A phenylalanine on a loop is the landmark of this site on a LuxR family regulatory protein from Cyclobacteriaceae. Hydrophobic residues flank it, and nearby helices supply charged and polar side chains. The binder is a nanobody, and both chains are numbered sequentially rather than by an antibody scheme. However plausible, all structures and binding effects here are predictions, not measurements.

Target: MNNTLPTKRLSFFIIRNRNFIDFNVINIKLPTPLTEREMDVIEQLELGLSNQEIANQLFVSENTIKTHLKNIFIKTEAQNRTDLIHRLKLFSENGISS

Starting binder: QVQLQESGGGLVQAGGSLRLSCAASGTIFSIKIMGWYRQAPGKERELVAGIDTDGNPDYADSVKSRFTISRDNAKNTVYLQMNSLKPEDTAVYYCAALLASNTRRIYWGQGTQVTVSS

This is the structural model for those sequences.
């Protein structure tokens, strides 16, 4: 009798790999909406880029990225980068959970 | 598809000035950000300055107050005024553009040599 469980483990990884952030939904829920620059920064954060890599990608200094992150954290009440991405995916959940 | 044409490089004495220009063509999409990067021999390419469509500039710390970036949206052209040049500013200067349609791809010019002699 051959019993294997590879499909269950694969299905779990597929469910957890959702990377959906919907700024239209997020900005309705925030007291102060994200600016276009702040959304650009978040998109690069989601790709896993460092502050310096984001700065290079968006043609700005690293200090400018740190300022954007500070303002993003204030607006979203996030504690750090990991918490931020987690919160934004949860805020966007209504577009996915249907 | 985007073509960037740089001009204005050359040899200048320390303390001197140069003005770089870069015109973008070959795209129907708006250019979200234009800017300048530079690369000295044996070093990584680094940001010099960027400017968005609203004219908001940003500068590397090493060039703040000495360099001024500006943009003419009607001509799709970016400029870099470089004052009080130092030998450490010697590099190939590359024009760069980021399109609104794809913020993950940077388009690059061919580069123009700037050499600052002591």
């Amino acid at each position: 009798m051959n019993n294997t469980l590879p499909t269950k483990r694969l299905s779990f990884f597929i469910i957890r790999n959702r990377n959906f952030i919907d700024f239209n939904v997020i900005n309705i829920k925030l007291p102060t909406p994200l600016t276009e620059r702040e959304m650009d920064v978040i998109e690069q954060l989601e790709l896993g880029l460092s502050n310096q890599e984001i700065a290079n990608q968006l043609f700005v200094s690293e200090n400018t990225i740190k300022t954007h992150l500070k303002n993003i954290f204030i607006k979203t009440e996030a504690q750090n980068r990991t918490d931020l991405i987690h919160r934004l995916k949860l805020f966007s959940e209504n577009g996915i959970s249907s | 598809q985007v073509q960037l044409q740089e001009s204005g490089g050359g040899l200048v004495q320390a303390g001197g000035s140069l003005r770089l220009s870069c015109a973008a063509s070959g795209t129907i999409f708006s250019i979200k950000i234009m800017g300048w990067y530079r690369q000295a021999p044996g070093k990584e390419r680094e940001l010099v300055a960027g400017i968005d469509t609203d004219g908001n500039p940003d500068y590397a710390d090493s060039v703040k107050s000495r360099f001024t970036i500006s943009r003419d949206n009607a001509k799709n052209t970016v400029y870099l005024q470089m004052n009080s040049l130092k030998p450490e500013d010697t590099a190939v200067y590359y024009c760069a553009a980021l399109l609104a349609s794809n913020t993950r791809r940077i388009y690059w010019g061919q580069g123009t040599q700037v050499t600052v002699s002591s």

Initially, the binder's Ile33, Tyr37, Leu47, Ala96, Leu98 and Ile106 surround that landmark, target Phe59. Binder Lys32 pairs with target Glu36 and Asp40, and binder Asp58 hydrogen-bonds to target Ser61 and Thr64. Each trial alters the binder and is compared with the incumbent, the best design so far.

Q: With Arg104 to Thr, does the binder hold onto the target as well as before?

A: No, it is predicted to hold far less well. In CDR3, Arg104 rests against target Leu47 and hydrogen-bonds through its backbone to target Gln57. The variant has no reliable placement, perhaps because this design needs the longer side chain's packing.

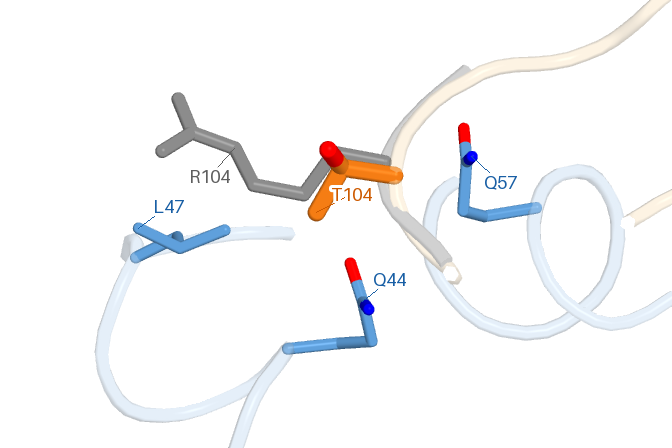
Arg104 to Thr on the incumbent's pose, with the old side chain gray, the new orange, and target Gln44, Leu47 and Gln57 blue. These views use one predicted model apiece and draw its polar contacts as dashes; only those that persist from model to model count as bonds in the text.

Q: Do Met34 to Tyr, Gly50 to Pro and Arg104 to Leu make a tighter or looser binder?

A: Much looser, by prediction. Met34 in CDR1 and Gly50 in CDR2 only graze target Phe59. Added bulk or a constrained backbone could disturb that area, but with Arg104 also gone and no dependable pose, the cause is unresolved.

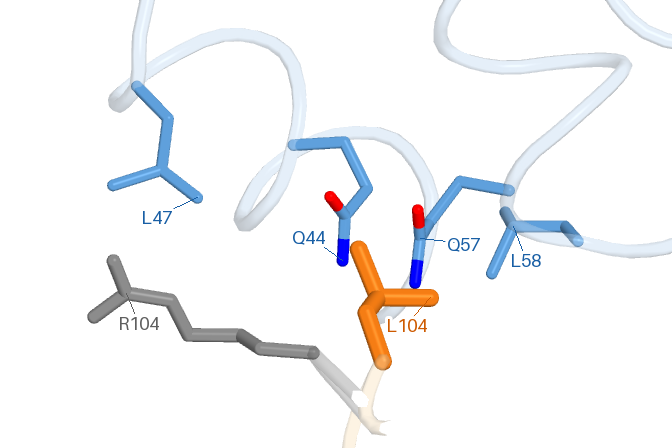
Arg104 to Leu on the incumbent's pose, near target Leu47 and Gln57.

Q: Do Asp52 to Tyr and Tyr59 to Thr tend to improve or spoil binding?

A: They are predicted to improve it, and both are kept. In CDR2, Asp52 only brushes target Arg37, whereas the tyrosine ring lies against it. Position 59 loses a faint contact with target Ser61. The pose shifts, letting binder Asp54 form a salt bridge with target Arg37, while binder Lys32 and Leu98 gain packing on target Asp40 and Leu58, respectively.

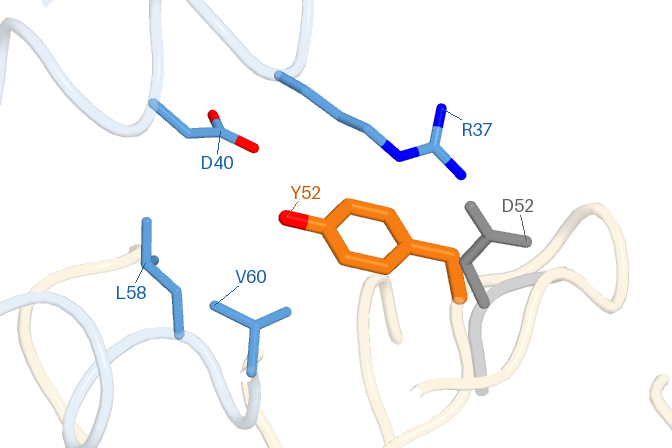
Asp52 to Tyr, with target Arg37, Asp40, Leu58 and Val60.

Q: Is a variant with Asn56 to Asp, Thr59 to Tyr and Arg104 to Thr worse at binding?

A: No, it is predicted to be better and becomes the incumbent. In CDR2, Asp56 turns a glancing contact with target Arg37 into packing and a salt bridge, and Tyr59 again brushes target Ser61. Thr104 only skims target Leu47 and Gln57, and binder Leu98 leaves target Leu58. Threonine was costly here earlier, so the added CDR2 contacts may compensate.

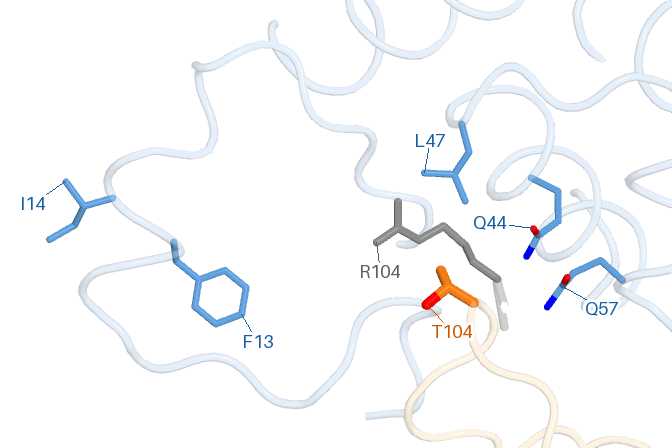
Arg104 to Thr, with target Gln44, Leu47 and Gln57.

Q: Do Tyr52 to Asp, Thr53 to Val and Thr103 to Pro render the binder less effective?

A: Yes, far less in the prediction, with no settled pose. Tyr52 packs on target Arg37 and now hydrogen-bonds to target Asp40, while Thr53 has no lasting contact. In CDR3, the Thr103 backbone bonds to target Gln44 and Gln57, which proline, lacking an amide hydrogen, could disrupt.

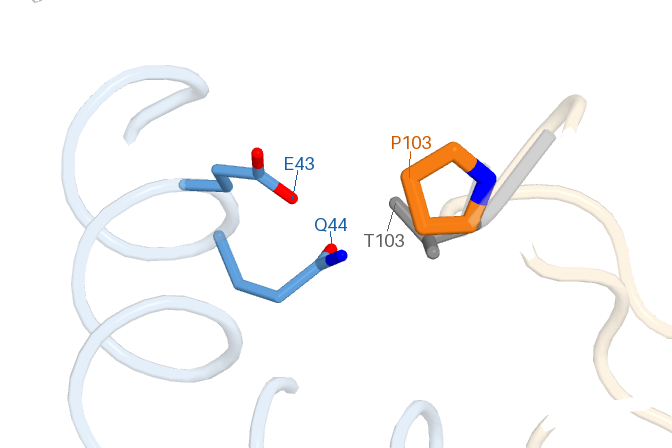
Thr103 to Pro on the incumbent's pose, near target Glu43 and Gln44.

Q: Say we introduce Asp54 to Trp, Ala97 to Leu and Ser101 to Met. Gain, loss or no real change?

A: A large predicted loss, leaving the pose uncertain. Tryptophan cannot replace Asp54's salt bridge to target Arg37. In CDR3, Ala97 hardly reaches target Phe59 and Ser101 has no stable contact, though enlarging either could also hurt.

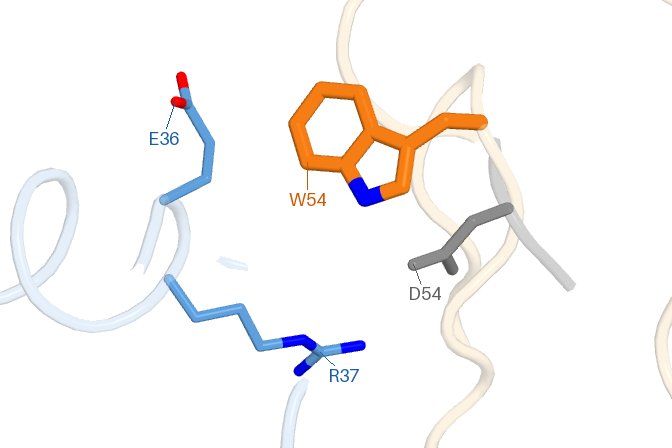
Asp54 to Trp, with target Glu36 and Arg37.

Q: With Asp56 to Asn and Ile106 to Leu, does the binder hold on as well?

A: No, its predicted hold is far weaker, and it cannot be placed confidently. Asparagine removes a charge paired with target Arg37. Leucine changes the branching of a CDR3 side chain fitted against target Gln57 and Phe59. Either conservative-looking substitution could matter.

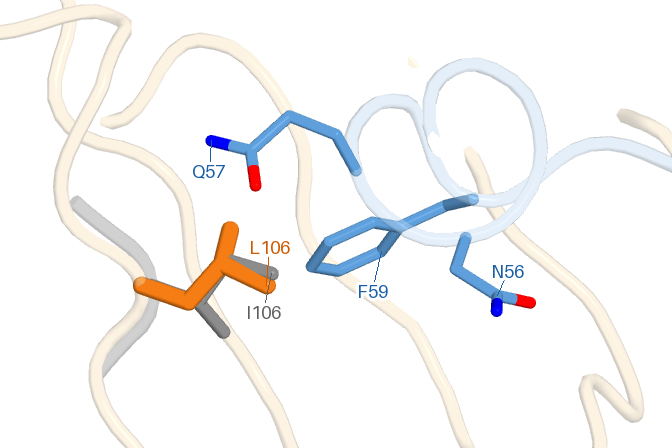
Ile106 to Leu, with target Asn56, Gln57 and Phe59.

Q: Does Tyr52 to His make a tighter or looser binder?

A: Neither; predicted affinity is about the same, and Tyr52 stays. Histidine still lies against target Arg37 and hydrogen-bonds to it instead of target Asp40, while binder Lys32 loses its packing on the latter. A polar ring may be the shared requirement.

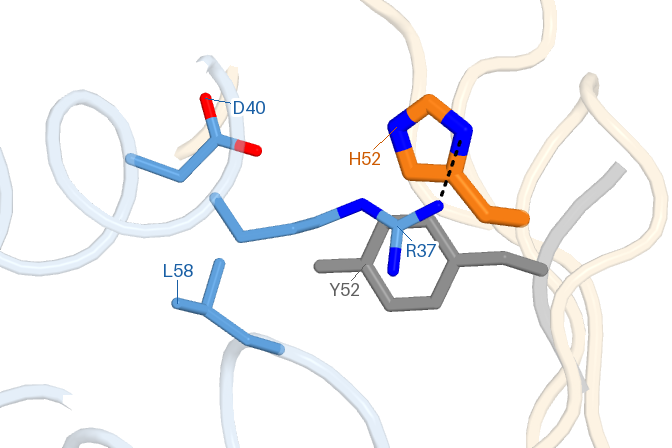
Tyr52 to His, with target Arg37, Asp40 and Leu58.

Q: Do Tyr59 to Val, Leu98 to His and Thr104 to Ser tend to improve or spoil binding?

A: They are predicted to spoil it badly. Val59 loses the light touch on target Ser61, His98 keeps the packing on target Phe59, and Ser104 remains marginal. Binder Thr103 loses its backbone bonds to target Gln44 and Gln57, suggesting a less well seated CDR3.

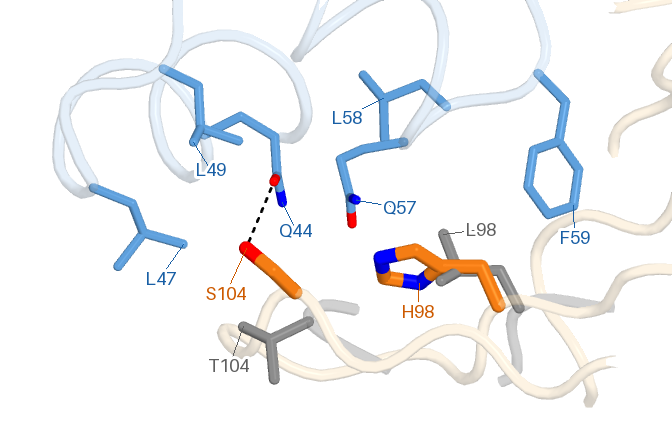
Leu98 to His and Thr104 to Ser, with target Gln44, Leu47, Gln57 and Phe59.

Q: Is a variant with Ala97 to Trp, Thr103 to Asp and Arg105 to Leu worse at binding?

A: Yes, far worse by prediction, with no trustworthy pose. Ala97 and Arg105 only graze target Phe59 and Gln57, respectively, and Thr103 bonds through its backbone. Tryptophan might crowd CDR3, or aspartate might be repelled by target Glu43.

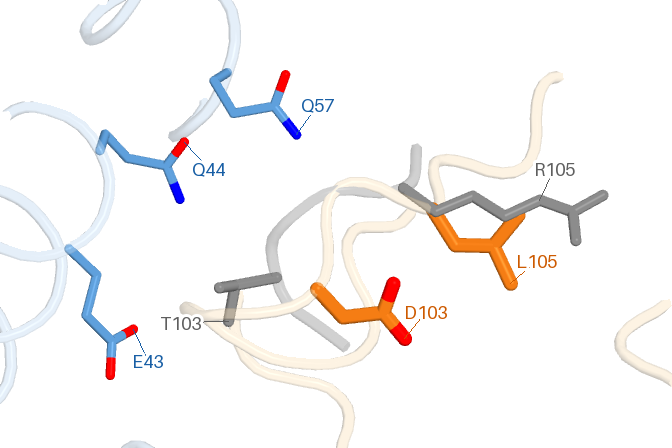
Thr103 to Asp and Arg105 to Leu on the incumbent's pose, near target Glu43, Gln44 and Gln57.

Q: Does Tyr52 to Asp alone render the binder less effective?

A: Yes, predicted binding falls sharply and no clear pose remains. The ring that met target Arg37 and Asp40 is gone. The starting design managed with aspartate here, but it lacked Asp56 and still had Arg104, so crowded negative charge or a weaker CDR3 may explain the difference.

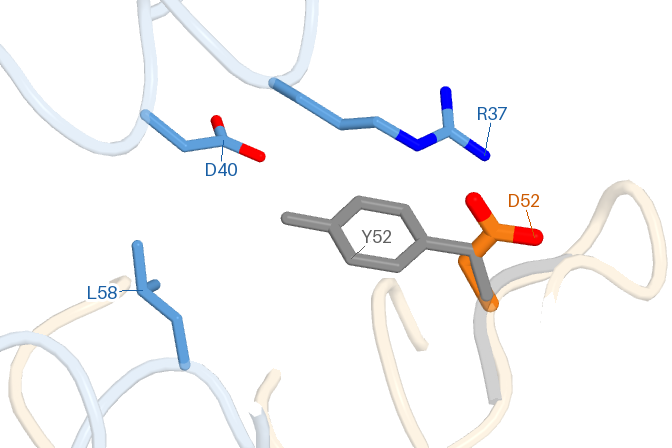
Tyr52 to Asp on the incumbent's pose, near target Arg37, Asp40 and Leu58.

Q: Say we introduce Leu98 to Lys. Gain, loss or no real change?

A: A predicted gain, giving a new incumbent. Leucine packs only on target Phe59. Lysine retains that, adds packing on target Gln57 and Leu58, and hydrogen-bonds to that glutamine, so a long chain with a polar tip seems to suit this boundary. Binder Ser101 gains hydrogen bonds to target Asp40 and Glu43, although binder Thr103 loses its bond to target Gln57.

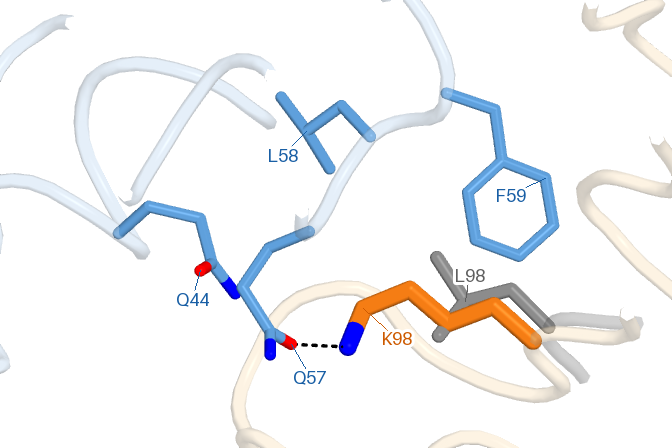
Leu98 to Lys, with target Gln57, Leu58 and Phe59.

Q: With Ile33 to Met and Ser101 to Arg, does the binder hold on as well?

A: No, it is predicted to hold less well. In CDR1, Met33 preserves the packing on target Leu58 and Phe59. Arg101 replaces serine's side-chain hydrogen bonds with salt bridges to target Glu36, Asp40 and Glu43. Yet binder Lys98 stops packing on target Gln57 and Leu58, which may outweigh them.

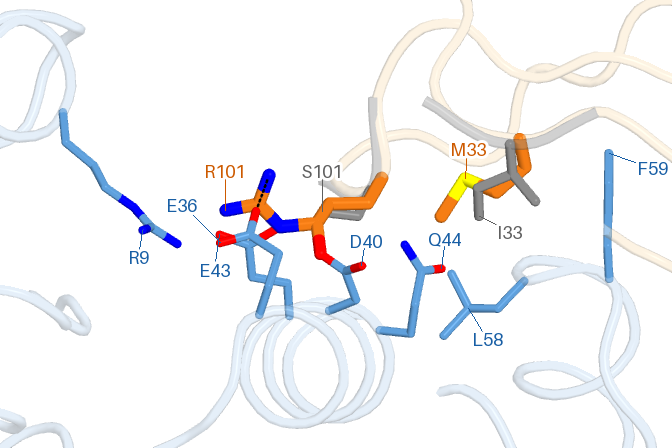
Ser101 to Arg and Ile33 to Met, with target Glu36, Asp40, Glu43, Leu58 and Phe59.

Q: Do Tyr52 to Trp, Asp58 to Tyr and Thr103 to Tyr make a tighter or looser binder?

A: Looser, by prediction. Trp52 extends to target Leu58 and Val60, and Tyr103 reaches target Leu47, but Tyr58 in CDR2 gives up target Thr64. Binder Lys32 trades target Glu36 for Glu43, and binder Asp56 and Lys98 lose some packing. The larger rings may unsettle their neighbours.

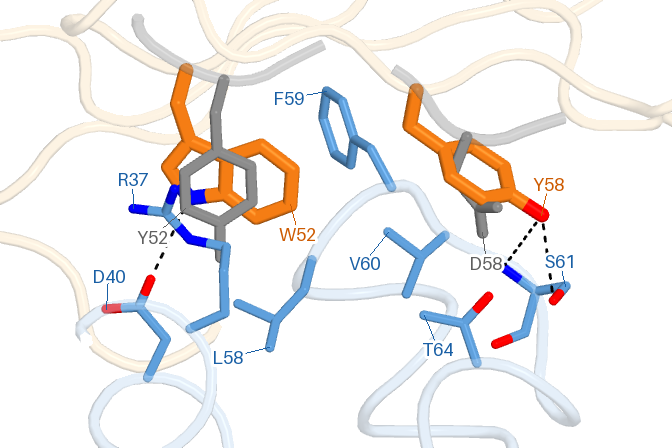
Asp58 to Tyr and Tyr52 to Trp, with target Arg37, Val60, Ser61 and Thr64.

Q: Does Gly35 to Arg tend to improve or spoil binding?

A: It is predicted to spoil it severely, leaving no convincing pose. Gly35 in CDR1 just touches target Phe59, and a long, charged side chain probably intrudes on that ring's space.

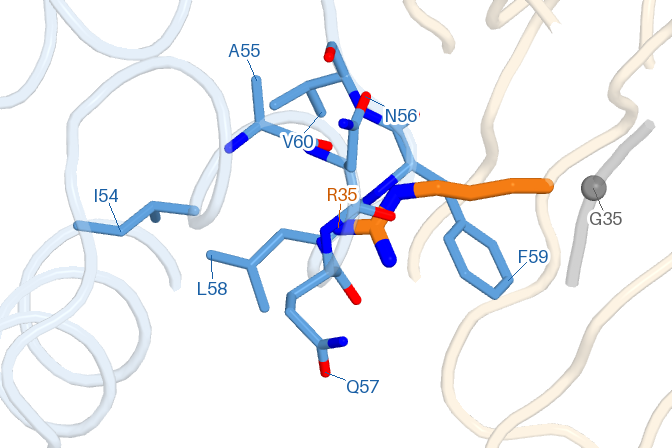
Gly35 to Arg on the incumbent's pose, near target Leu58, Phe59 and Val60.

Q: Is a variant with Ile33 to Thr, Asp54 to Tyr and Ser101 to Ile worse at binding?

A: Yes, far worse in the prediction. Thr33 keeps target Phe59 but loses target Leu58. Tyr54 forfeits the salt bridge to target Arg37, and Ile101 abandons target Asp40, Glu43 and Gln44. Binder Lys32 and Lys98 also shed contacts, so the damage is widespread.

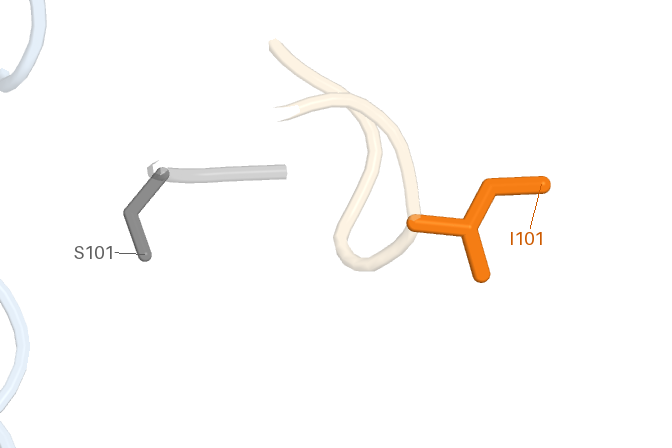
Ser101 to Ile, with the old binder laid onto the new pose and no target residue close enough to draw.

Q: Do Lys98 to Arg, Asn102 to Ser and Thr103 to Ile render the binder less effective?

A: Yes, predicted binding weakens. Arg98 bonds to the backbone and side chain of target Gln57 but retains packing only on target Phe59. Ser102 loses faint contacts, while Ile103 adds packing on target Ile14, Glu43 and Leu47. That apparently cannot offset the losses, which include binder Ser101's bonds to target Asp40 and Glu43.

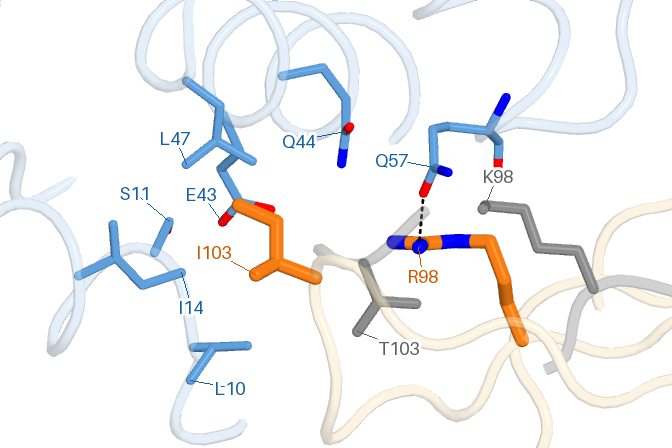
Thr103 to Ile and Lys98 to Arg, with target Ile14, Glu43, Leu47 and Gln57.

Q: Say we introduce Ala97 to Met and Ile106 to Lys. Gain, loss or no real change?

A: A predicted loss. Met97, like alanine, only grazes target Phe59. Lys106 keeps the packing on target Gln57 and Phe59 and adds a hydrogen bond to the backbone of target Asn56. These contacts do not explain the decline.

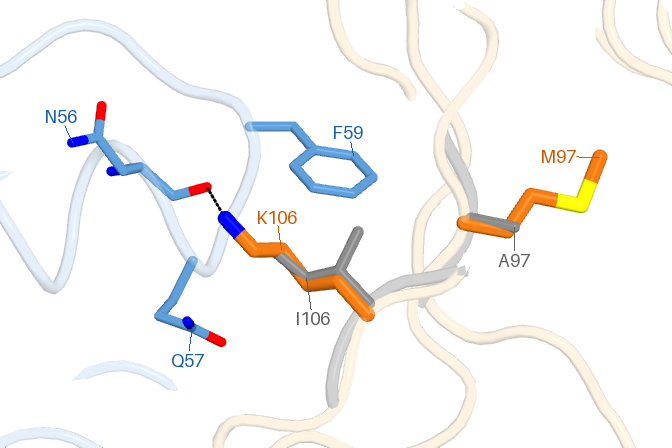
Ile106 to Lys and Ala97 to Met, with target Asn56, Gln57 and Phe59.

The best design is the incumbent from the Leu98 to Lys trial, which also carries Tyr52, Asp56 and Thr104. It is predicted to bind far better than the start, with a confidently modelled interface.

Final binder: QVQLQESGGGLVQAGGSLRLSCAASGTIFSIKIMGWYRQAPGKERELVAGIYTDGDPDYADSVKSRFTISRDNAKNTVYLQMNSLKPEDTAVYYCAAKLASNTTRIYWGQGTQVTVSS

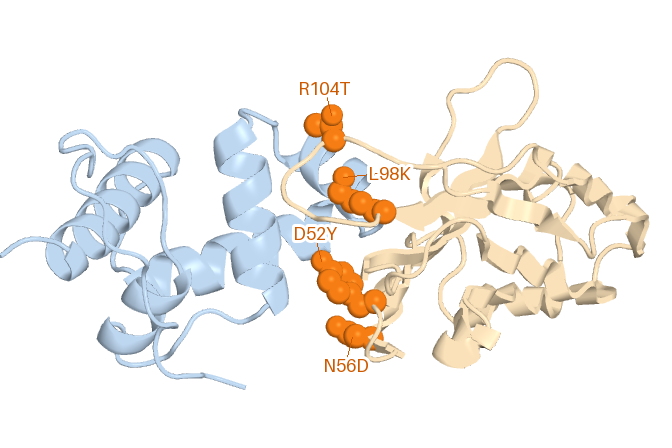
The final complex, with the target pale blue, the binder pale orange, and side chains that differ from the start as orange spheres.

The predictions favor a largely hydrophobic cradle for target Phe59, built from binder Ile33, Tyr37, Leu47, Ala96 and Ile106, with glycine at 35 leaving room. Binder Lys98 extends this packing while hydrogen-bonding to target Gln57. Around target Arg37, they favor tyrosine or histidine at binder position 52, supported by aspartates at 54 and 56. The target's acidic patch is met by binder Lys32 and a small polar Ser101, while binder Asp58 secures target Ser61 and Thr64.

They disfavor arginine at binder position 35 and, in this setting, aspartate at 52. Enlarging Ala97 or replacing Asp54, Ser101, Thr103 or Ile106 also accompanies weaker predicted binding, though only in combined substitutions. Extra contacts are best judged by what they cost the rest of the interface.